Editing a nanobody against a PTS sugar transporter subunit IIA

The surface covered by the nanobody (VHH) in this study combines helices, loops and part of a strand on PTS sugar transporter subunit IIA from an Omnitrophica bacterium. All structures and binding outcomes were computational estimates, and none was measured.

Target sequence: MGSKPIARSRIIFKMRLSEYIFENQIIVGLKSKKKKEVLAELLSLLIRLKKISPRSKQKIISALLARERLGSTALGQGIAIPHTRLEIIKKPLIVVGISKQGIDFDSLDGEPVFVIFLILSPKNLEGVHLKILAGISKILRDKYFLNRLKEASKPKQVKELIKAQEKSLGR

Starting nanobody: QVQLQESGGGLVQAGGSLRLSCAASGSDSSALYMGWYRQAPGKQREFVAISLGFLTEYAGSVKGRFTISRDNAKNTVYLQMNSLEPEDTAVYYCNVLEGDDLYWGQGTQVTVSA

Modelled complex:
Amino acid sequence: MGSKPIARSRIIFKMRLSEYIFENQIIVGLKSKKKKEVLAELLSLLIRLKKISPRSKQKIISALLARERLGSTALGQGIAIPHTRLEIIKKPLIVVGISKQGIDFDSLDGEPVFVIFLILSPKNLEGVHLKILAGISKILRDKYFLNRLKEASKPKQVKELIKAQEKSLGR
Amino acid sequence: QVQLQESGGGLVQAGGSLRLSCAASGSDSSALYMGWYRQAPGKQREFVAISLGFLTEYAGSVKGRFTISRDNAKNTVYLQMNSLEPEDTAVYYCNVLEGDDLYWGQGTQVTVSA
């Protein structure tokens, strides 16, 4: 109740996107070819890492699809950024997936998706959620970087590409 | 420092339209994120719409009725609200993310009468 809509809100810690992207939360070689399937594939990784409960899987998929129905997060150039905020998520979670074959993700340009950033955020950390989305949007404006991501062969390579790109733009 | 000035609120009959504006002033010439939230009496502030680079996002309750847009030259965000319903009555706030800071406007009242 204490928040005033006029008051400036300050995020206390400096946030770098690469600090939320871990090598073991990157999949190179996504197998799924359709939207719901790839969301399930990405969530299964988080379940294997014990970042989310198996009992939460369907609730999270439903929330992601509800967000997608408001407008596809696959806005073109082979990229999708499915995202949602949920009370059951206690810390932001990012999974990066690279598809070599392409995914039918209802892209606005009608083309397949090859790079996916899945973002799950707590409901009570809106500022952090928005900073993550902004950081991803900023690095994805560089088409050379996007092509390097699409061609990556290993999770470590993806992690290092993202880290380097963020560093070059954060200056 | 970023300063936000909202305008465009008022009283409108159900089924009507309003267009909200929020001008951001300060040193930020390239805010990637601008958004709209609302707070009805006795309720928590809720998300309405966001413009984030090439991405727009809407709350399900306003899908198809509200449209967010931006004029980047003026660092201004707009919310076109059509087919307004009494349930849309709230104080509407814009916000901007600049660097590490999230800035909020003072809000503008929208009242939709039956």

Residues are numbered sequentially along each chain, without an antibody scheme. Every edit was made in the binder and compared with the current lead, initially the starting nanobody, which had no reliable pose on the target.

1. Relative to the current lead, Y33E in CDR1 was predicted to bind about the same. E33 formed a salt bridge with target R141, but this pairing brought no clear advantage, and the edit was not kept.

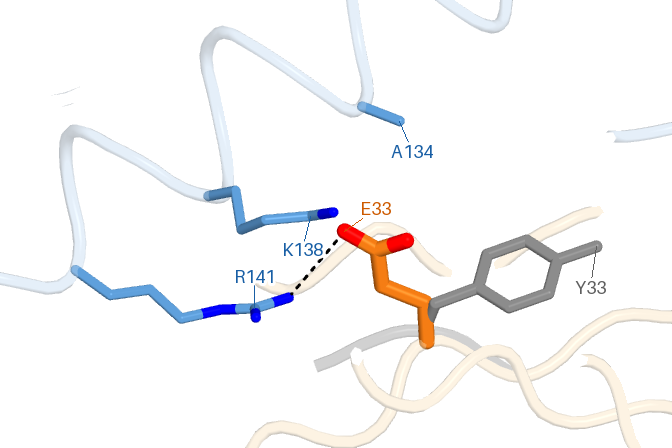
Y33E near target A134, K138 and R141, with the old side chain in gray (overlaid on the new pose), the new one in orange and target residues in blue. Only one of the repeated predictions is pictured each time, with dashes for its possible hydrogen bonds; the text follows the consensus of the predictions, so the two can differ.

2. The variant with F54I and E57D in CDR2 and L102I in CDR3 lost predicted affinity. Neither it nor the lead docked convincingly, so no contact explained the loss. All three edits were dropped.

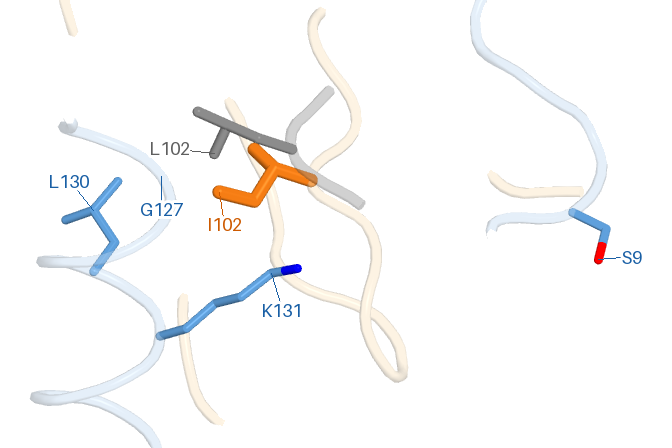
L102I with target S9, G127, L130 and K131.

3. D100L in CDR3 was expected to render the binder less potent, and was set aside. It exchanged an acid for a hydrophobic side chain, but the placement remained too uncertain for a structural explanation.

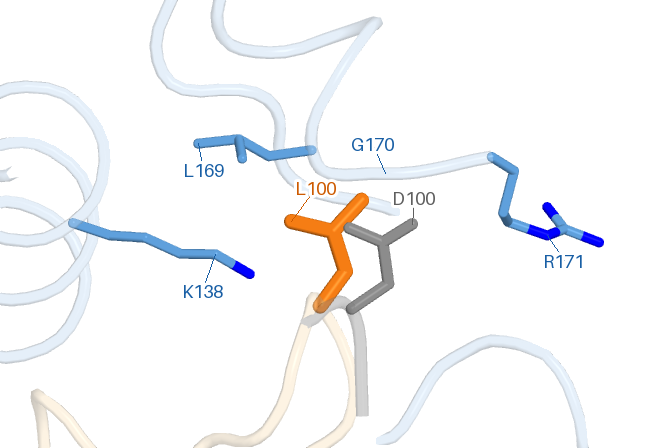
D100L with target K138, L169, G170 and R171.

4. All told, the variant with L52N in CDR2 and L97I in CDR3 bound no differently in the model. It still lacked a dependable pose, and the lead stood.

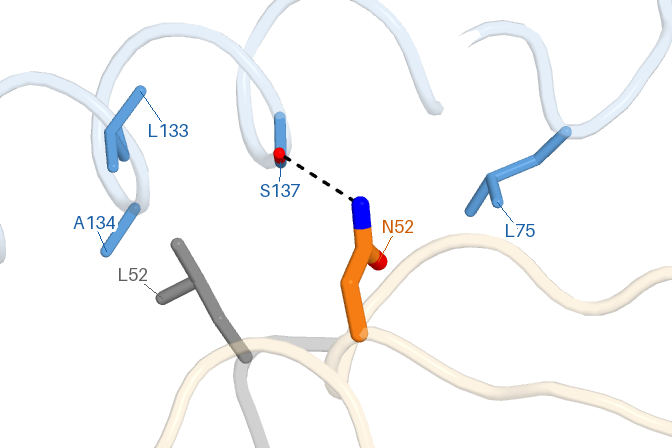
L52N with target L75, L133, A134 and S137.

5. L52I alone was predicted to bind about as well as the current lead. The branched I52 rested against target L133 and A134, a chemically suitable hydrophobic patch, but was not retained in this round.

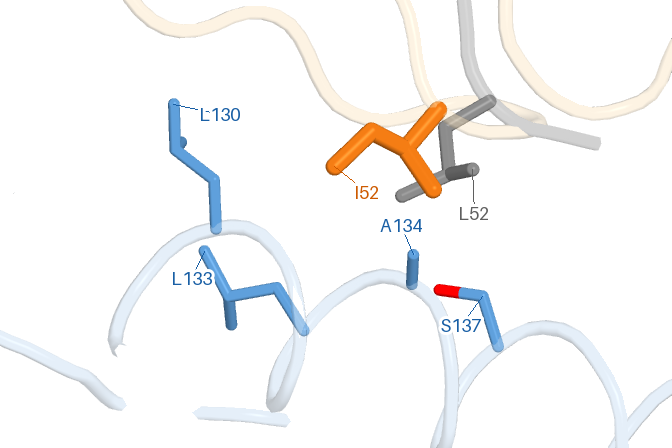
L52I with target L130, L133, A134 and S137.

6. The variant combining L52E, F54K and D100Y lost computed affinity and was discarded. Two hydrophobic CDR2 residues became charged and a CDR3 acid became aromatic, but without a settled pose the cause could not be located.

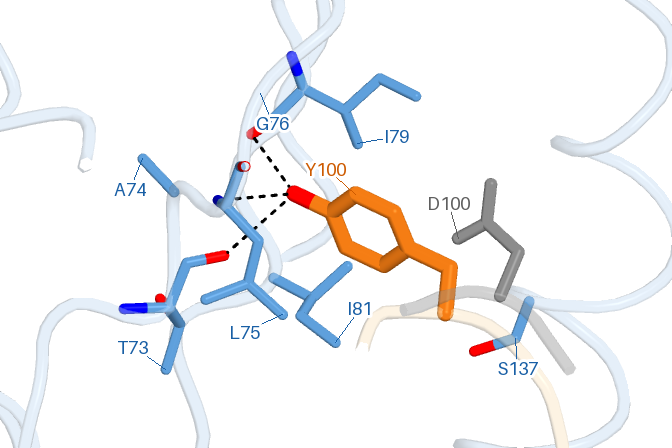
D100Y with target T73, L75, I81 and S137.

7. L102E in CDR3 was predicted to make the binder far more potent, and gave a new lead. A defined pose emerged, with E102 brushing target S9, I12 and K131. A polar residue may suit the neighbourhood of that lysine better than leucine, although such light contacts hardly accounted for so large a gain.

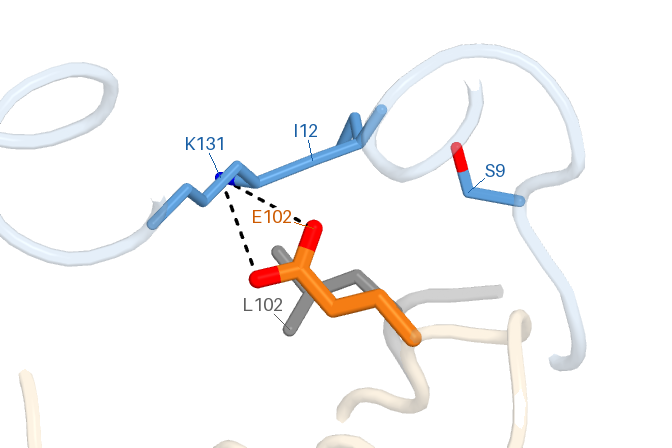
L102E with target S9, I12 and K131.

8. On this background, the D100L variant bound more weakly in the model and was not kept. D100 had only grazed target F13, whereas L100 lay against M15, R16, L17, K131, G135 and R171. However, the pose shifted, separating binder L32, E57 and K63 from target K138, H83 and L70, respectively. Those losses may have outweighed the new packing.

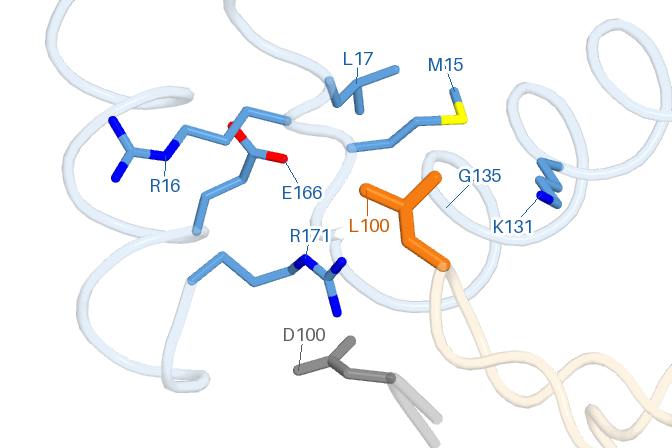
D100L with target M15, R16, L17, K131, G135 and R171.

9. Relative to the current lead, S30E, L55Y and Y103Q, one in each CDR, were together predicted to bind far worse. S30 had made no lasting contact, but L55 had packed against target L75 and Y103 against A7. The variant had no reliable pose, perhaps because this packing was disturbed, and was dropped.

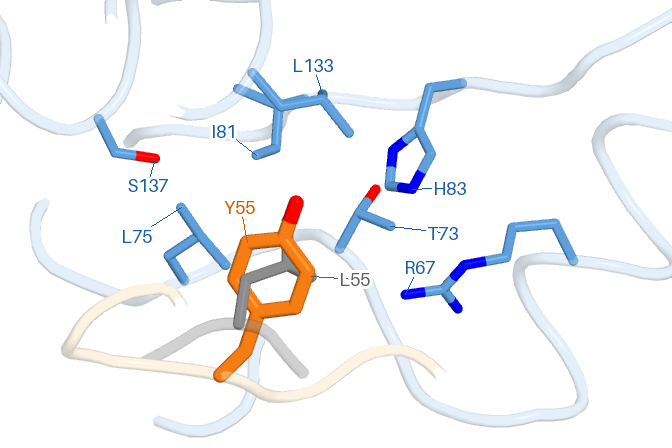
L55Y with target T73, L75, I81 and H83.

10. The Y33G variant gained predicted affinity and became the lead. The tyrosine had leaned on target A134, while glycine made no persistent contact. Binder E57 newly reached target L130 and L133, suggesting that removal of the ring let CDR2 settle against that helix.

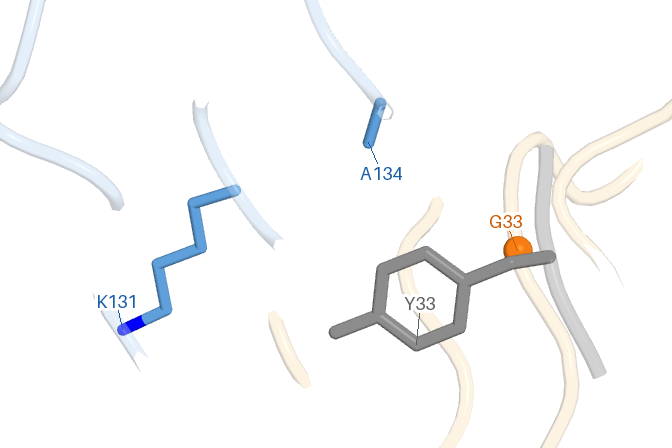
Y33G with target K131 and A134.

11. S30N, L52I and D100L together were expected to make the binder more potent, and were carried forward. Position 30 still only skimmed target R141, and I52 kept the packing on L133 and A134 but lost a backbone hydrogen bond to S137. L100 traded the aspartate's backbone bond with target F13 and salt bridge with K138 for the site it had occupied in round 8. As the pose shifted, binder L97 gained target L130 and A134, while L55 left I81 and E57 left L133. Binder R70 also moved away from the like-charged target R141. The contrast with round 8 suggested that the value of L100 depended on its background, though no edit was isolated here.

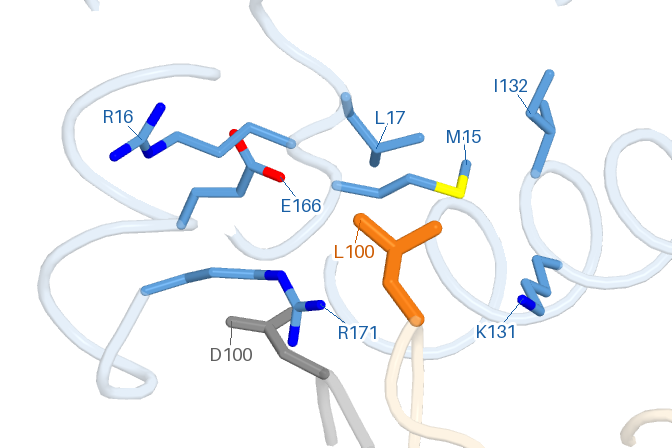
D100L with target M15, R16, L17, K131 and R171.

12. All told, the variant with D28Y in CDR1 and E57D bound far more weakly in the model, and was rejected. Neither residue at position 28 held the target. E57 had formed a salt bridge with target R67 and both hydrogen-bonded to and packed against H83, whereas D57 paired with R85. The shorter acid probably could not reach the original partners.

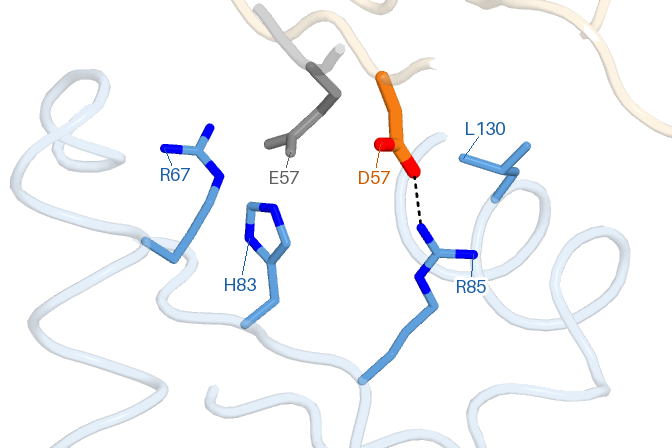
E57D with target R67, H83, R85 and L130.

13. Relative to the current lead, L97W was predicted to bind far worse and was not kept. L97 had fitted against target L130, K131 and A134. With tryptophan no credible pose remained, suggesting that the large ring did not fit against the helix.

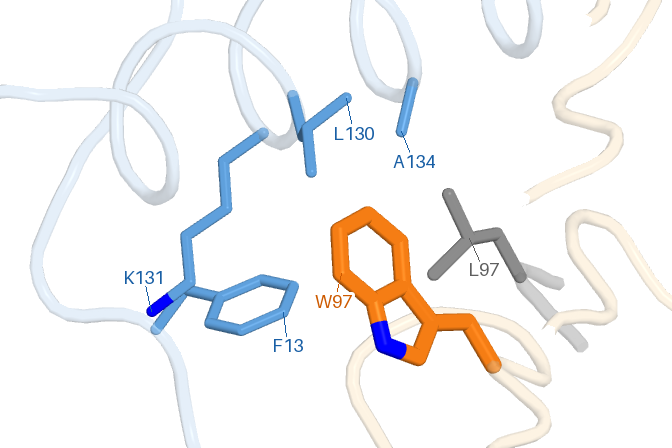
L97W with target F13, L130, K131 and A134.

14. The variant with E57R in CDR2 and E98I and D101S in CDR3 lost much of its predicted affinity and was discarded. E57 and D101 had formed salt bridges with target R67 and R171, and E98 had lightly touched K138. Removing three acids and adding an arginine opposite these basic residues plausibly explained why the pose became uncertain.

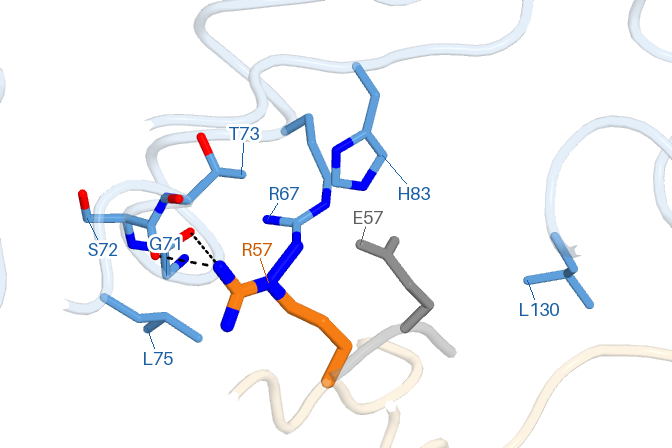
E57R with target R67, T73, H83 and L130.

15. L32S in CDR1 with E98D was expected to render the binder more potent, and this variant became the lead. S32 met target A134, where leucine had made no stable contact, and D98 turned a glancing contact with K138 into a salt bridge. Binder N30 and A31 gained backbone hydrogen bonds to target R141, and I52 reached L130. Either shorter side chain may have allowed the closer fit.

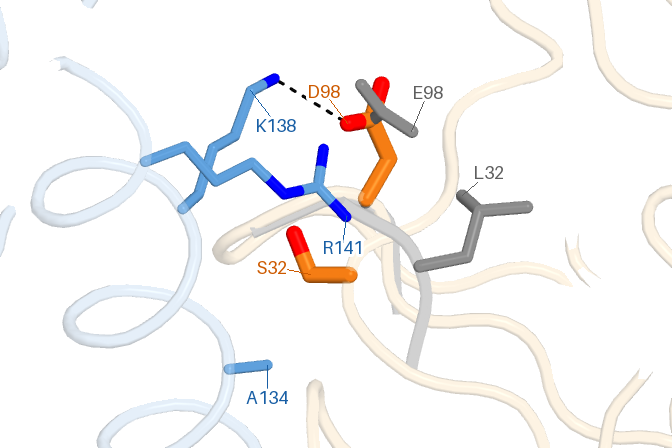
L32S and E98D with target A134, K138 and R141.

16. All told, the variant with A31P in CDR1 and F54G and T56K in CDR2 bound more strongly in the model, and took over as lead. Positions 31 and 56 kept their backbone hydrogen bonds to target R141 and R67, and position 54 still barely met L75. Binder S32 gained packing on target K138, while L55 lost H83. Proline may have steadied CDR1, but the contacts did little to explain the gain.

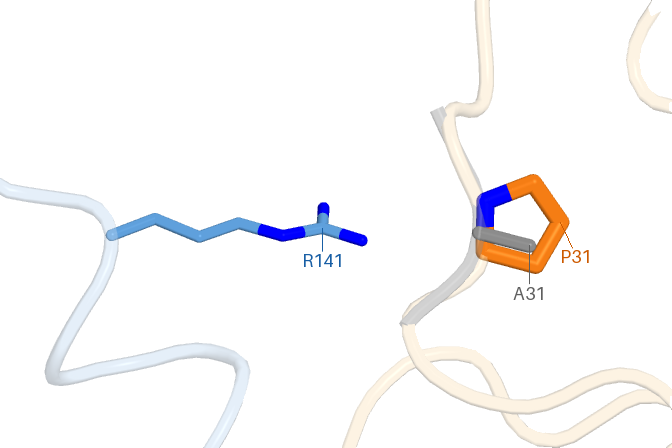
A31P with target R141.

17. Relative to the current lead, E102Q was predicted to bind about the same, and the glutamate stayed. Q102 preserved the packing on target K131 without the salt bridge, implying that the charge itself added little in this background.

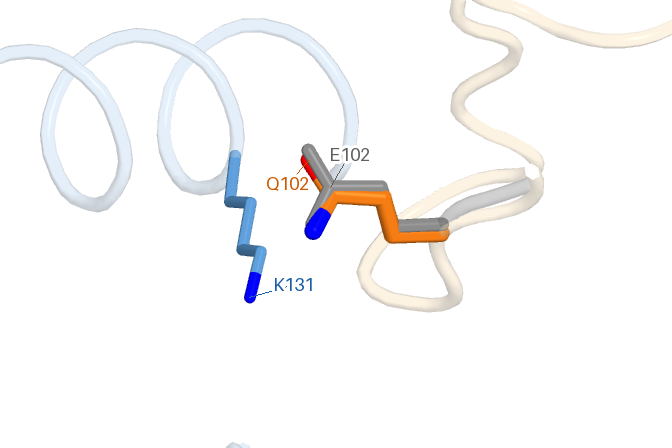
E102Q with target K131.

18. The variant with E57H and, in CDR3, G99V suffered a large loss of computed affinity and was dropped. H57 still packed against target H83 but lost the hydrogen bond to it, the R67 salt bridge and the L130 contact. G99 had lain lightly over target K131, A134, G135 and K138, whereas V99 packed only on K138. The pose shifted, and despite new contacts from binder N30, E102 and W104, L100 left target M15, L17 and K131. The missing acid, crowding by valine, or both could have been responsible.

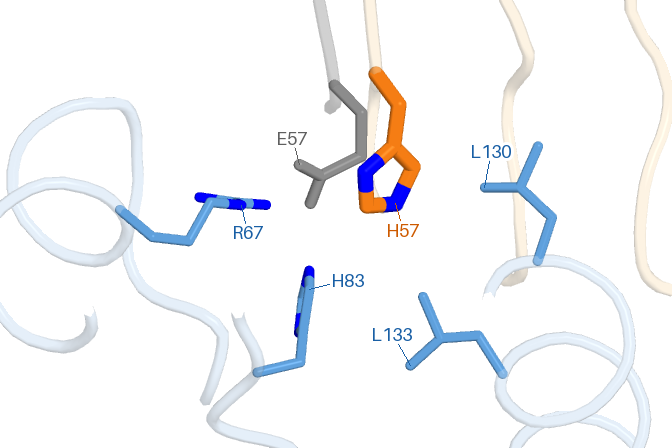
E57H with target R67, H83, L130 and L133.

The best design overall came from round 16. It carried S30N, A31P, L32S, Y33G, L52I, F54G, T56K, E98D, D100L and L102E, had a confidently modelled interface, and was predicted to bind far better than the starting nanobody.

Final nanobody: QVQLQESGGGLVQAGGSLRLSCAASGSDSNPSGMGWYRQAPGKQREFVAISIGGLKEYAGSVKGRFTISRDNAKNTVYLQMNSLEPEDTAVYYCNVLDGLDEYWGQGTQVTVSA

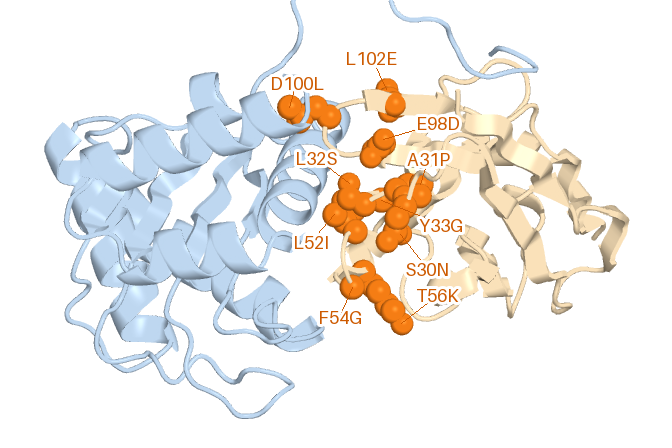
The final complex, with the target in pale blue, the binder in pale orange and side chains that differ from the start as orange spheres.

For this target, the predictions favored a hydrophobic centre with a polar, largely acidic rim. Binder F47, I50, I52 and L97 covered the target helix around L130, with I52 and L97 extending to A134. L55 covered target T73, L75 and I81, and L100 lay against M15 to L17, although it featured in a gain only after Y33G and alongside other edits. At the rim, binder E57 paired with target R67 and H83, D98 with K138, and D101 with R171, while glutamate or glutamine served at position 102 beside K131. Backbone hydrogen bonds tied binder positions 30 and 31 to target R141, and position 56 to R67.

The predictions also favored small residues near the helix: glycine at binder position 33 and, less certainly, serine at 32 and glycine at 99. They argued against tryptophan at 97, leucine at 102 and stripping the rim of its acids. Every variant that replaced E57 was predicted to bind more weakly, so glutamate appeared the safest choice there, although that position was never edited alone.